# Mutating a minibinder against a Corallococcus protease

The target was a beta-barrel assembly-enhancing protease from Corallococcus, possibly just one domain of it.

Target sequence: MVKESYRAQWERSRAYLETGDLGLALQELRDALTLAPDDAVLWEEIFNLSLLGGLTQNALAAALRLRQLAPENPNFIGLHAMAALLAGKLTEALPLFEEVLQRDPESVEARRQLARALDIAGQRGRVRTLLEEAVAKAPTDTGAPNDLAVHYLEHVPQEGPALAASVLGPVLEAHPQDPTTHFNLALALRLGEPAKARHHAQQVLQGGDKELRAKAQQLLSMIPA

Its binding site was mostly helical, with exposed hydrophobic side chains among charged ones. The binder was a 63-residue miniprotein that met it with two helices and their adjoining loops.

Starting binder: MTEKEFRKALAKAYRKFKKKLKNIEEYLDENGYLDPKKVGKYFIRFLFDVKKLSGNEPILDKI

Backbone model:
């Protein structure tokens, strides 16, 4: 909830965001902090802008401040873990992601983030289990099922394609136009059901962003006739 | 990957993705606030690209 004491700074930051002036938007938020130094709304916004801007020191400072304001809030511990990871502090980030999950054991996002961090660290032994638990909790979301499908395709050679297609079916039923789901289904089906795989890749060409469309075009060239 | 390899991949990923911030609008909700859901999706995609740059590529990129 934005406070009246810094409304002018807040509104100027929004104007700068609309014109893509991230640095000026951040400066207005920092000016707002001089008026309300303990305002979590401001610190969260600074964290999010810093994350998008790749400003790892600013993101870490914001996350640490948020933890000072609410030391046991698992959301802020999660922001700290994310900032540590972006700062290249992998050994610091992993215990923080573990703590988020310990404090919020039902969190799909905590599982996804820990699984990603473990995968980056090369500690793959828990990744499958974490992602399977995340999917069990949110089987129709576009997030965890696609994470798990990619894991199956990369690391489970014979059964991986069928497992990936199985977990993505309910996602596509709930989100019939989701380009990431179409892309991962195209990957899963490319050898066993090439006509269906081409259909899914073509859906990506219509709805995906530039990078995903380029990957779908490459995939189409590799699907057997 | 080691922490040194991870930091090297991060540096490459940041140089690549610095150019994508020209379109900050895609991360805003209808009221002009940064949407935590969209920012979270960016974070996941960014980490995927860090893994790719480290040589731990998805299946397609190895074809």
């Amino acid at each position: 909830m934005v406070k009246e004491s810094y409304r002018a700074q807040w509104e100027r930051s929004r104007a700068y965001l609309e014109t893509g002036d991230l640095g000026l938007a951040l400066q207005e938020l920092r000016d707002a902090l001089t008026l309300a130094p303990d305002d979590a709304v401001l610190w969260e916004e600074i964290f999010n802008l810093s994350l998008l801007g790749g400003l790892t020191q600013n993101a870490l400072a914001a996350a640490l401040r948020l933890r000072q304001l609410a030391p046991e809030n698992p959301n802020f511990i999660g922001l700290h873990a994310m900032a540590a990871l972006l700062a290249g502090k992998l050994t610091e980030a992993l215990p923080l992601f573990e703590e988020v999950l310990q404090r919020d054991p039902e969190s799909v996002e905590a599982r996804r983030q820990l699984a990603r961090a473990l995968d980056i660290a090369g500690q793959r032994g828990r990744v499958r289990t974490l992602l399977e638990e995340a999917v069990a909790k949110a089987p129709t979301d576009t997030g965890a099922p696609n994470d798990l499908a990619v894991h199956y395709l990369e690391h489970v050679p014979q059964e991986g394609p069928a497992l990936a297609a199985s977990v993505l079916g309910p996602v596509l039923e709930a989100h019939p136009q989701d380009p990431t789901t179409h892309f991962n289904l195209a990957l899963a089906l490319r050898l066993g059901e090439p006509a269906k795989a081409r259909h899914h890749a073509q859906q990506v060409l219509q709805g995906g962003d530039k990078e995903l469309r380029a990957k779908a075009q490459q995939l189409l060239s590799m699907i057997p006739a | 990957m080691t922490e040194k390899e991870f930091r090297k991949a991060l540096a490459k990923a940041y140089r690549k993705f610095k150019k994508k911030l020209k379109n900050i609008e895609e991360y805003l909700d209808e009221n002009g606030y940064l949407d935590p859901k969209k920012v979270g999706k960016y974070f996941i995609r960014f980490l995927f690209d860090v893994k790719k740059l480290s040589g731990n590529e998805p299946i397609l990129d190895k074809i």

Every structure and binding verdict here came from computed predictions of the interface, not from measurement. Each step mutated the working design, meaning the best binder so far, and was compared with it.

## The two helices and the loop between them

Step 1 combined F to Y at position 6 with R to P at position 45. In the binder's first helix, F6 had packed against target L85, G88, L90 and I120. In its second, R45 had formed a salt bridge with target D209. Versus the starting design, the pair was predicted to bind worse and was dropped. No reliable pose emerged. Proline removes the charge and tends to disrupt helices, making it a suspect, but this step could not separate the mutations.

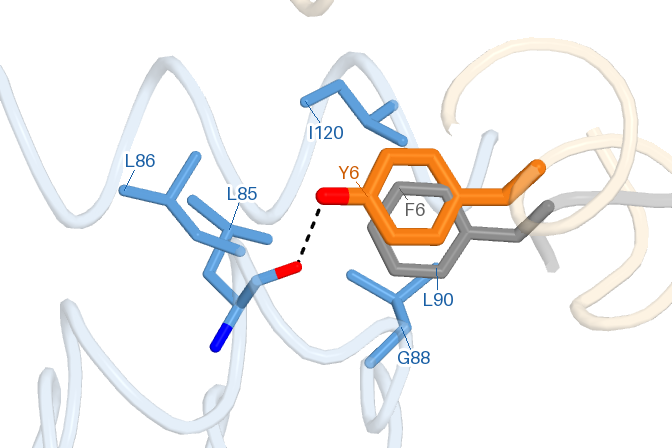
F to Y at position 6 beside target L85, L86, G88, L90 and I120, with the old side chain gray, the new one orange and target residues blue. Here and below, any dashes link polar atoms that lie close in one sampled model; the discussion ignores those that don't recur across predictions.

Step 2 changed L to N at position 34, in the binder's central loop, where the leucine had rested on target E45, N48, L49 and L52. The mutation weakened predicted binding and was discarded. The complex could not be placed with confidence, but a polar amide would plausibly be a poor cover for the target's leucines.

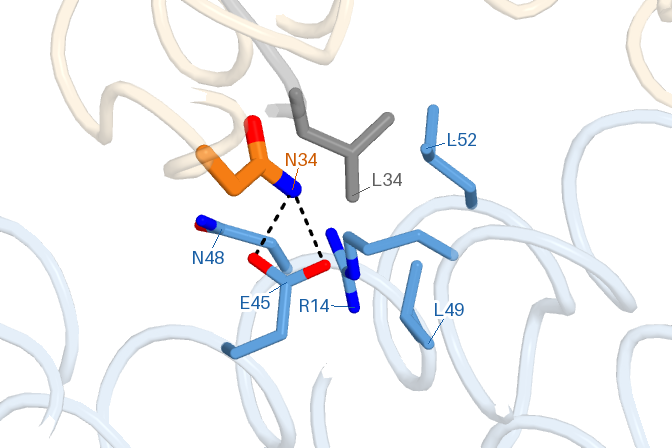
L to N at position 34, with target R14, E45, N48, L49 and L52.

Step 3 changed its neighbor, Y to R at position 33. The tyrosine had lain against target V2 and W10. This variant was predicted to be a far stronger binder and became the working design. R33 packed on target W10 and V41 and formed a salt bridge with E44. Arginine probably suited this spot because its long stem can cover hydrophobic surface while its charged tip reaches an acid. Contacts also shifted at the binder's tail, so the gain may not have been entirely local.

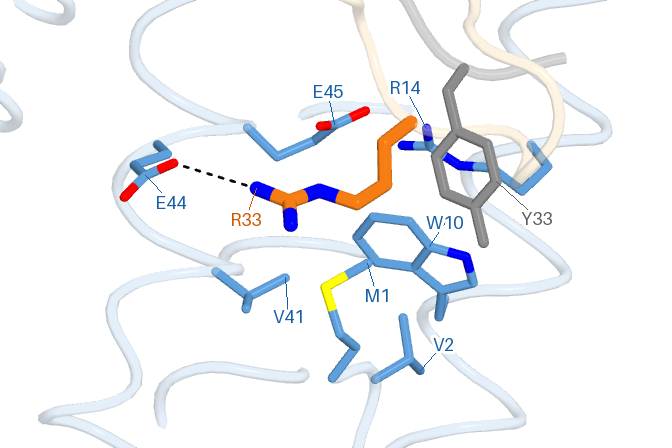
Y to R at position 33, with target W10, V41, E44 and nearby residues.

Step 4 paired F to I at position 6 with I to L at position 24. F6 had covered the target patch of L85, G88, L90 and I120, while I24, in the central loop, had touched target L17. Modelled binding was far weaker than in the working design, and neither mutation was kept. L24 held L17 and added L52, but I6 reached only L90 and I120. Binder E3 and R7 also lost hydrogen bonds to target T91 and G88. Losing the ring may have loosened the first helix, though neither mutation was tested alone.

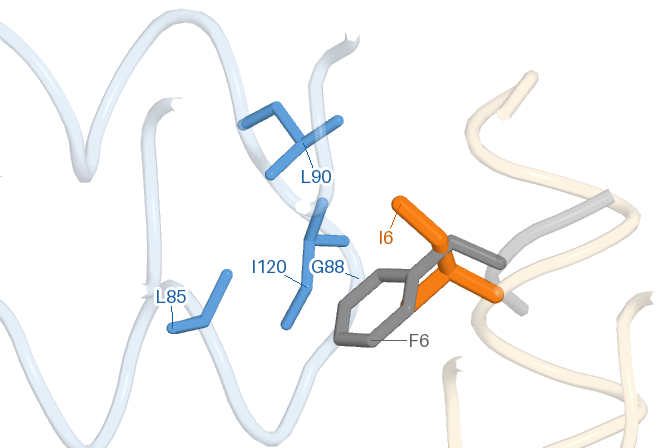
F to I at position 6, with target L85, G88, L90 and I120.

Step 5 changed Y to K at position 14, farther along the first helix. The tyrosine had packed on target G54 and T56 and hydrogen-bonded to the backbone of L86. The binder was predicted to bind more strongly, and K14 was carried forward. The lysine preserved that backbone bond, packed on L86 and hydrogen-bonded to T56. A flexible chain with a hydrogen-bond donor at its end apparently fitted these polar groups better than a rigid ring.

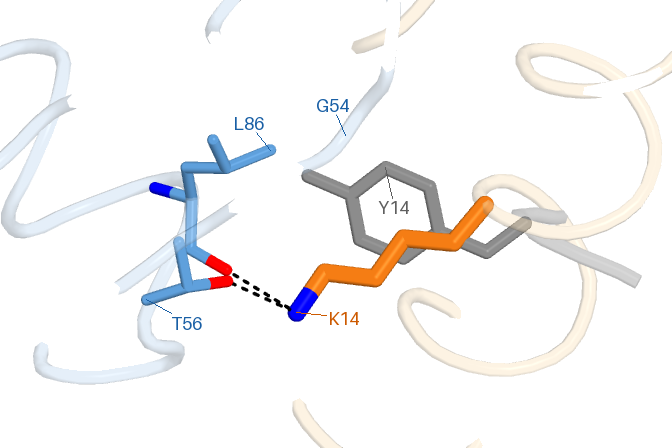
Y to K at position 14, with target G54, T56 and L86.

Step 6 combined F to Y at position 17 with E to M at position 25. Binder F17, in the first helix, had made no consistent target contact, and E25, in the loop, had only grazed target L17. Versus the working design, the pair was predicted to bind better, and both were adopted. Y17 still had no lasting contact, whereas M25 packed against target L17 and E18. Replacing an acid with a hydrophobic chain beside a leucine and a glutamate could explain the gain, but an indirect contribution from Y17 could not be excluded.

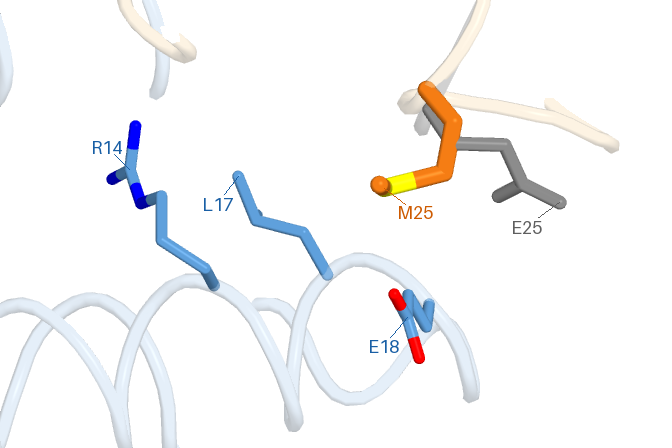
E to M at position 25, with target R14, L17 and E18.

## The tail and the first helix

Step 7 changed E to D at position 57, in the binder's C-terminal tail, where the glutamate had sat near the like charge of target E154. The mutation made little difference to predicted binding and was not kept. D57 packed against E154, as did binder L60. Shortening the side chain left the two negative charges close, so any repulsion presumably remained.

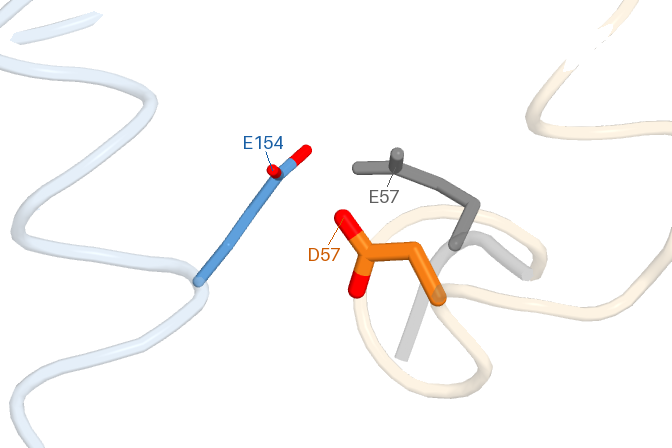
E to D at position 57, with target E154.

Step 8 made F to Y at position 6 alone, at the ring that sat on target L85, G88, L90 and I120. The variant was predicted to bind about as well as the working design, which stayed unchanged. Y6 preserved the packing and added a hydrogen bond to the L85 backbone, perhaps only repaying the cost of taking its hydroxyl out of water. This tolerance pointed toward proline as the problem in step 1, although the surrounding sequence had since changed.

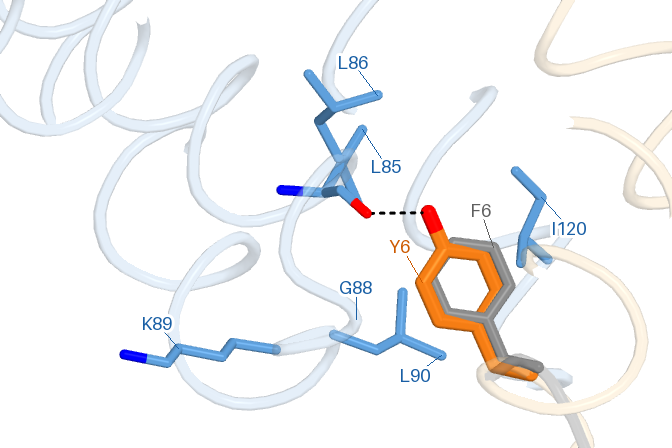
F to Y at position 6, with target L85, G88, L90, I120 and their neighbors.

## Hydrophobic contacts across the site

Step 9 paired Y to F at position 42 with L to I at position 60. Y42, in the second helix, had packed on target L52 and hydrogen-bonded to its backbone, while L60, in the tail, had only brushed target L187. Modelled binding was about as strong as before, and the pair was set aside. F42 kept the packing without the hydrogen bond, and I60 settled against L187. Either both changes mattered little or their effects cancelled.

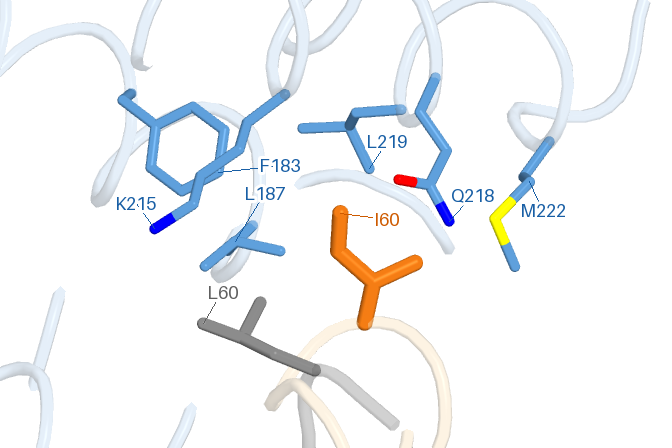
L to I at position 60, with target F183, L187, K215, Q218, L219 and M222.

Step 10 changed F to D at position 6, replacing the ring that contacted target L85, G88, L90 and I120. The binder was predicted to bind far more weakly, so F6 stayed. D6 made only glancing contact with L90. Binder M1 lost its backbone hydrogen bond with target I120, and E3 lost contacts with K89 and L90. A short, charged side chain probably left the hydrophobic patch uncovered and unsettled the start of the helix.

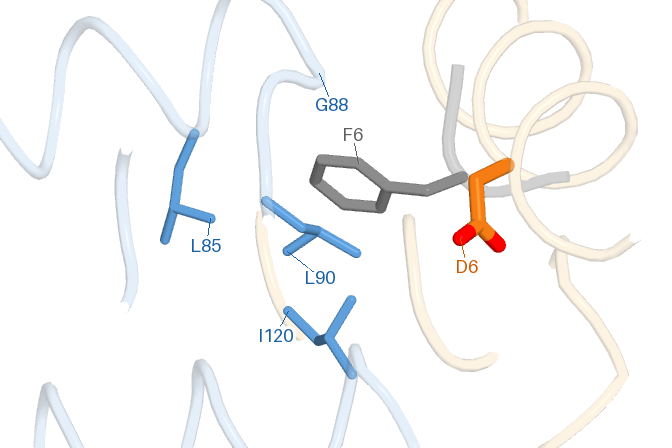
F to D at position 6, with target L85, G88, L90 and I120.

Step 11 changed F to I at position 43, in the second helix, where the ring had lain on target L51, M82 and L85. Versus the working design, predicted binding was about equal, and F43 was retained. I43 kept L51 and M82 and traded L85 for L86, which binder L47 now also touched. This spot seemed to accept hydrophobic bulk without requiring a ring.

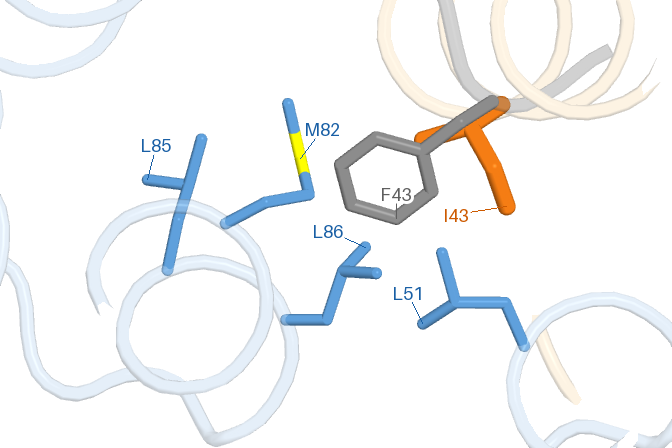
F to I at position 43, with target L51, M82, L85 and L86.

Step 12 changed F to T at position 6, again at the contact with target L85, G88, L90 and I120. The mutation lowered predicted binding and was rejected. T6 only skimmed G88, L90 and I120, and binder R7 lost its hold on G88. Threonine was probably too small to span the patch, and its lack of charge may explain why it cost less than aspartate.

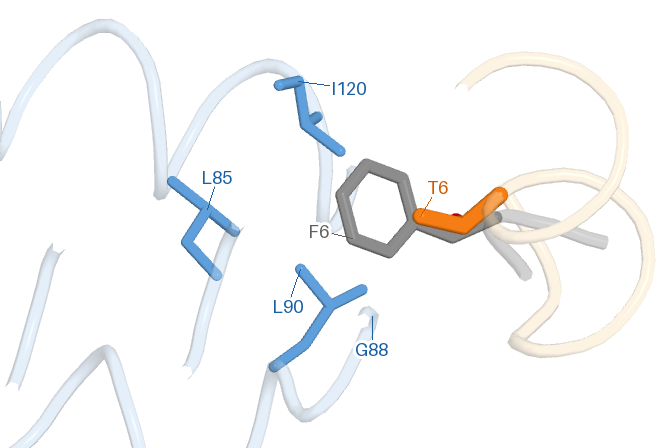
F to T at position 6, with target L85, G88, L90 and I120.

Step 13 changed L to N at position 47. This second-helix leucine had packed against target L85, R116 and I120. The variant was predicted to be a far weaker binder than the working design and was discarded. N47 touched only R116. Because binder F6 also contacted L85 and I120, the two side chains likely formed a shared hydrophobic cluster that a polar amide could not sustain.

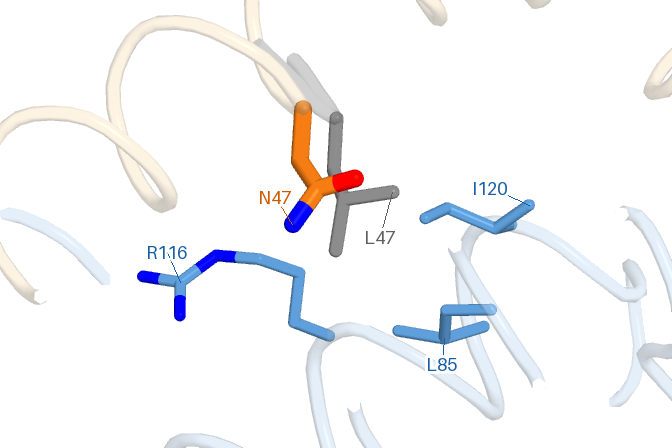
L to N at position 47, with target L85, R116 and I120.

Step 14 combined F to Y at position 6 with L to I at position 60. F6 had rested on the patch around target L85 and I120, and L60 had lightly touched L187. Modelled binding roughly matched the working design, so neither was adopted. Y6 again kept the packing and bonded to the L85 backbone. I60 now lay on target F183, Q218 and L219, different partners from those in step 9, suggesting that the tail had no single preferred seat.

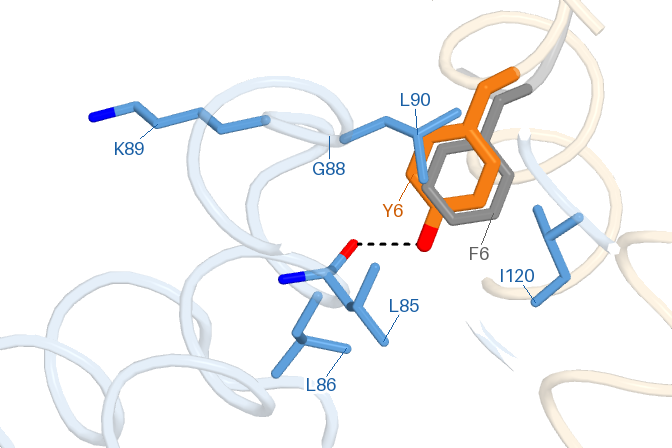
F to Y at position 6, with target L85, L86, G88, K89, L90 and I120.

Step 15 changed V to A at position 39, in the second helix, where valine had packed on target N48, L51 and L52. The binder was predicted to bind more weakly, and V39 stayed. A39 still touched N48 and L52 but no longer reached L51, so the smaller side chain probably left a gap.

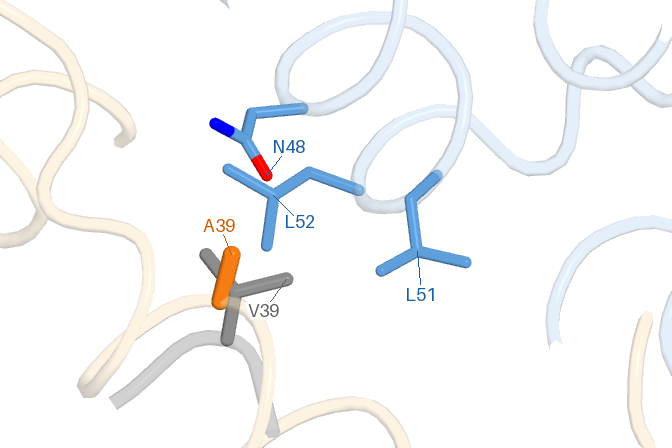
V to A at position 39, with target N48, L51 and L52.

## The whole interface

The best design was the one from step 6. It carried Y to K at position 14, F to Y at position 17, E to M at position 25 and Y to R at position 33. It had a confidently modelled interface and was predicted to bind far better than the start.

Final binder: MTEKEFRKALAKAKRKYKKKLKNIMEYLDENGRLDPKKVGKYFIRFLFDVKKLSGNEPILDKI

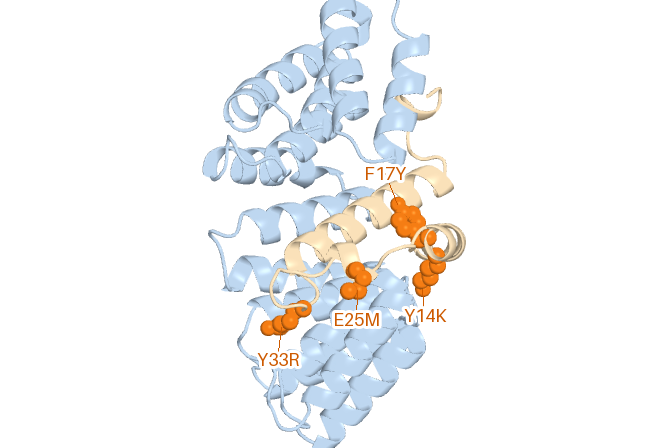
The final complex, with the target pale blue, the binder pale orange and side chains that differ from the start shown as orange spheres.

The predictions favored a hydrophobic center. Against target L85 and I120, they preferred an aromatic ring, F or Y, at binder position 6 and leucine at 47. Along the target helix bearing L49, L51 and L52, they favored leucine at 34, valine over alanine at 39, and either F or I at 43.

Around that center, they favored long side chains matched to their neighbors: arginine at 33 for target W10 and E44, and lysine at 14 for T56 and the L86 backbone. Methionine at 25, beside target L17, was supported only together with tyrosine at 17. Conservative swaps at 42, 57 and 60 brought no predicted gain.

The predictions argued against polar or charged replacements at 34, 47 and 6 that gave up hydrophobic bulk, against shrinking position 39, and, less certainly, against proline in place of the salt-bridging arginine at 45.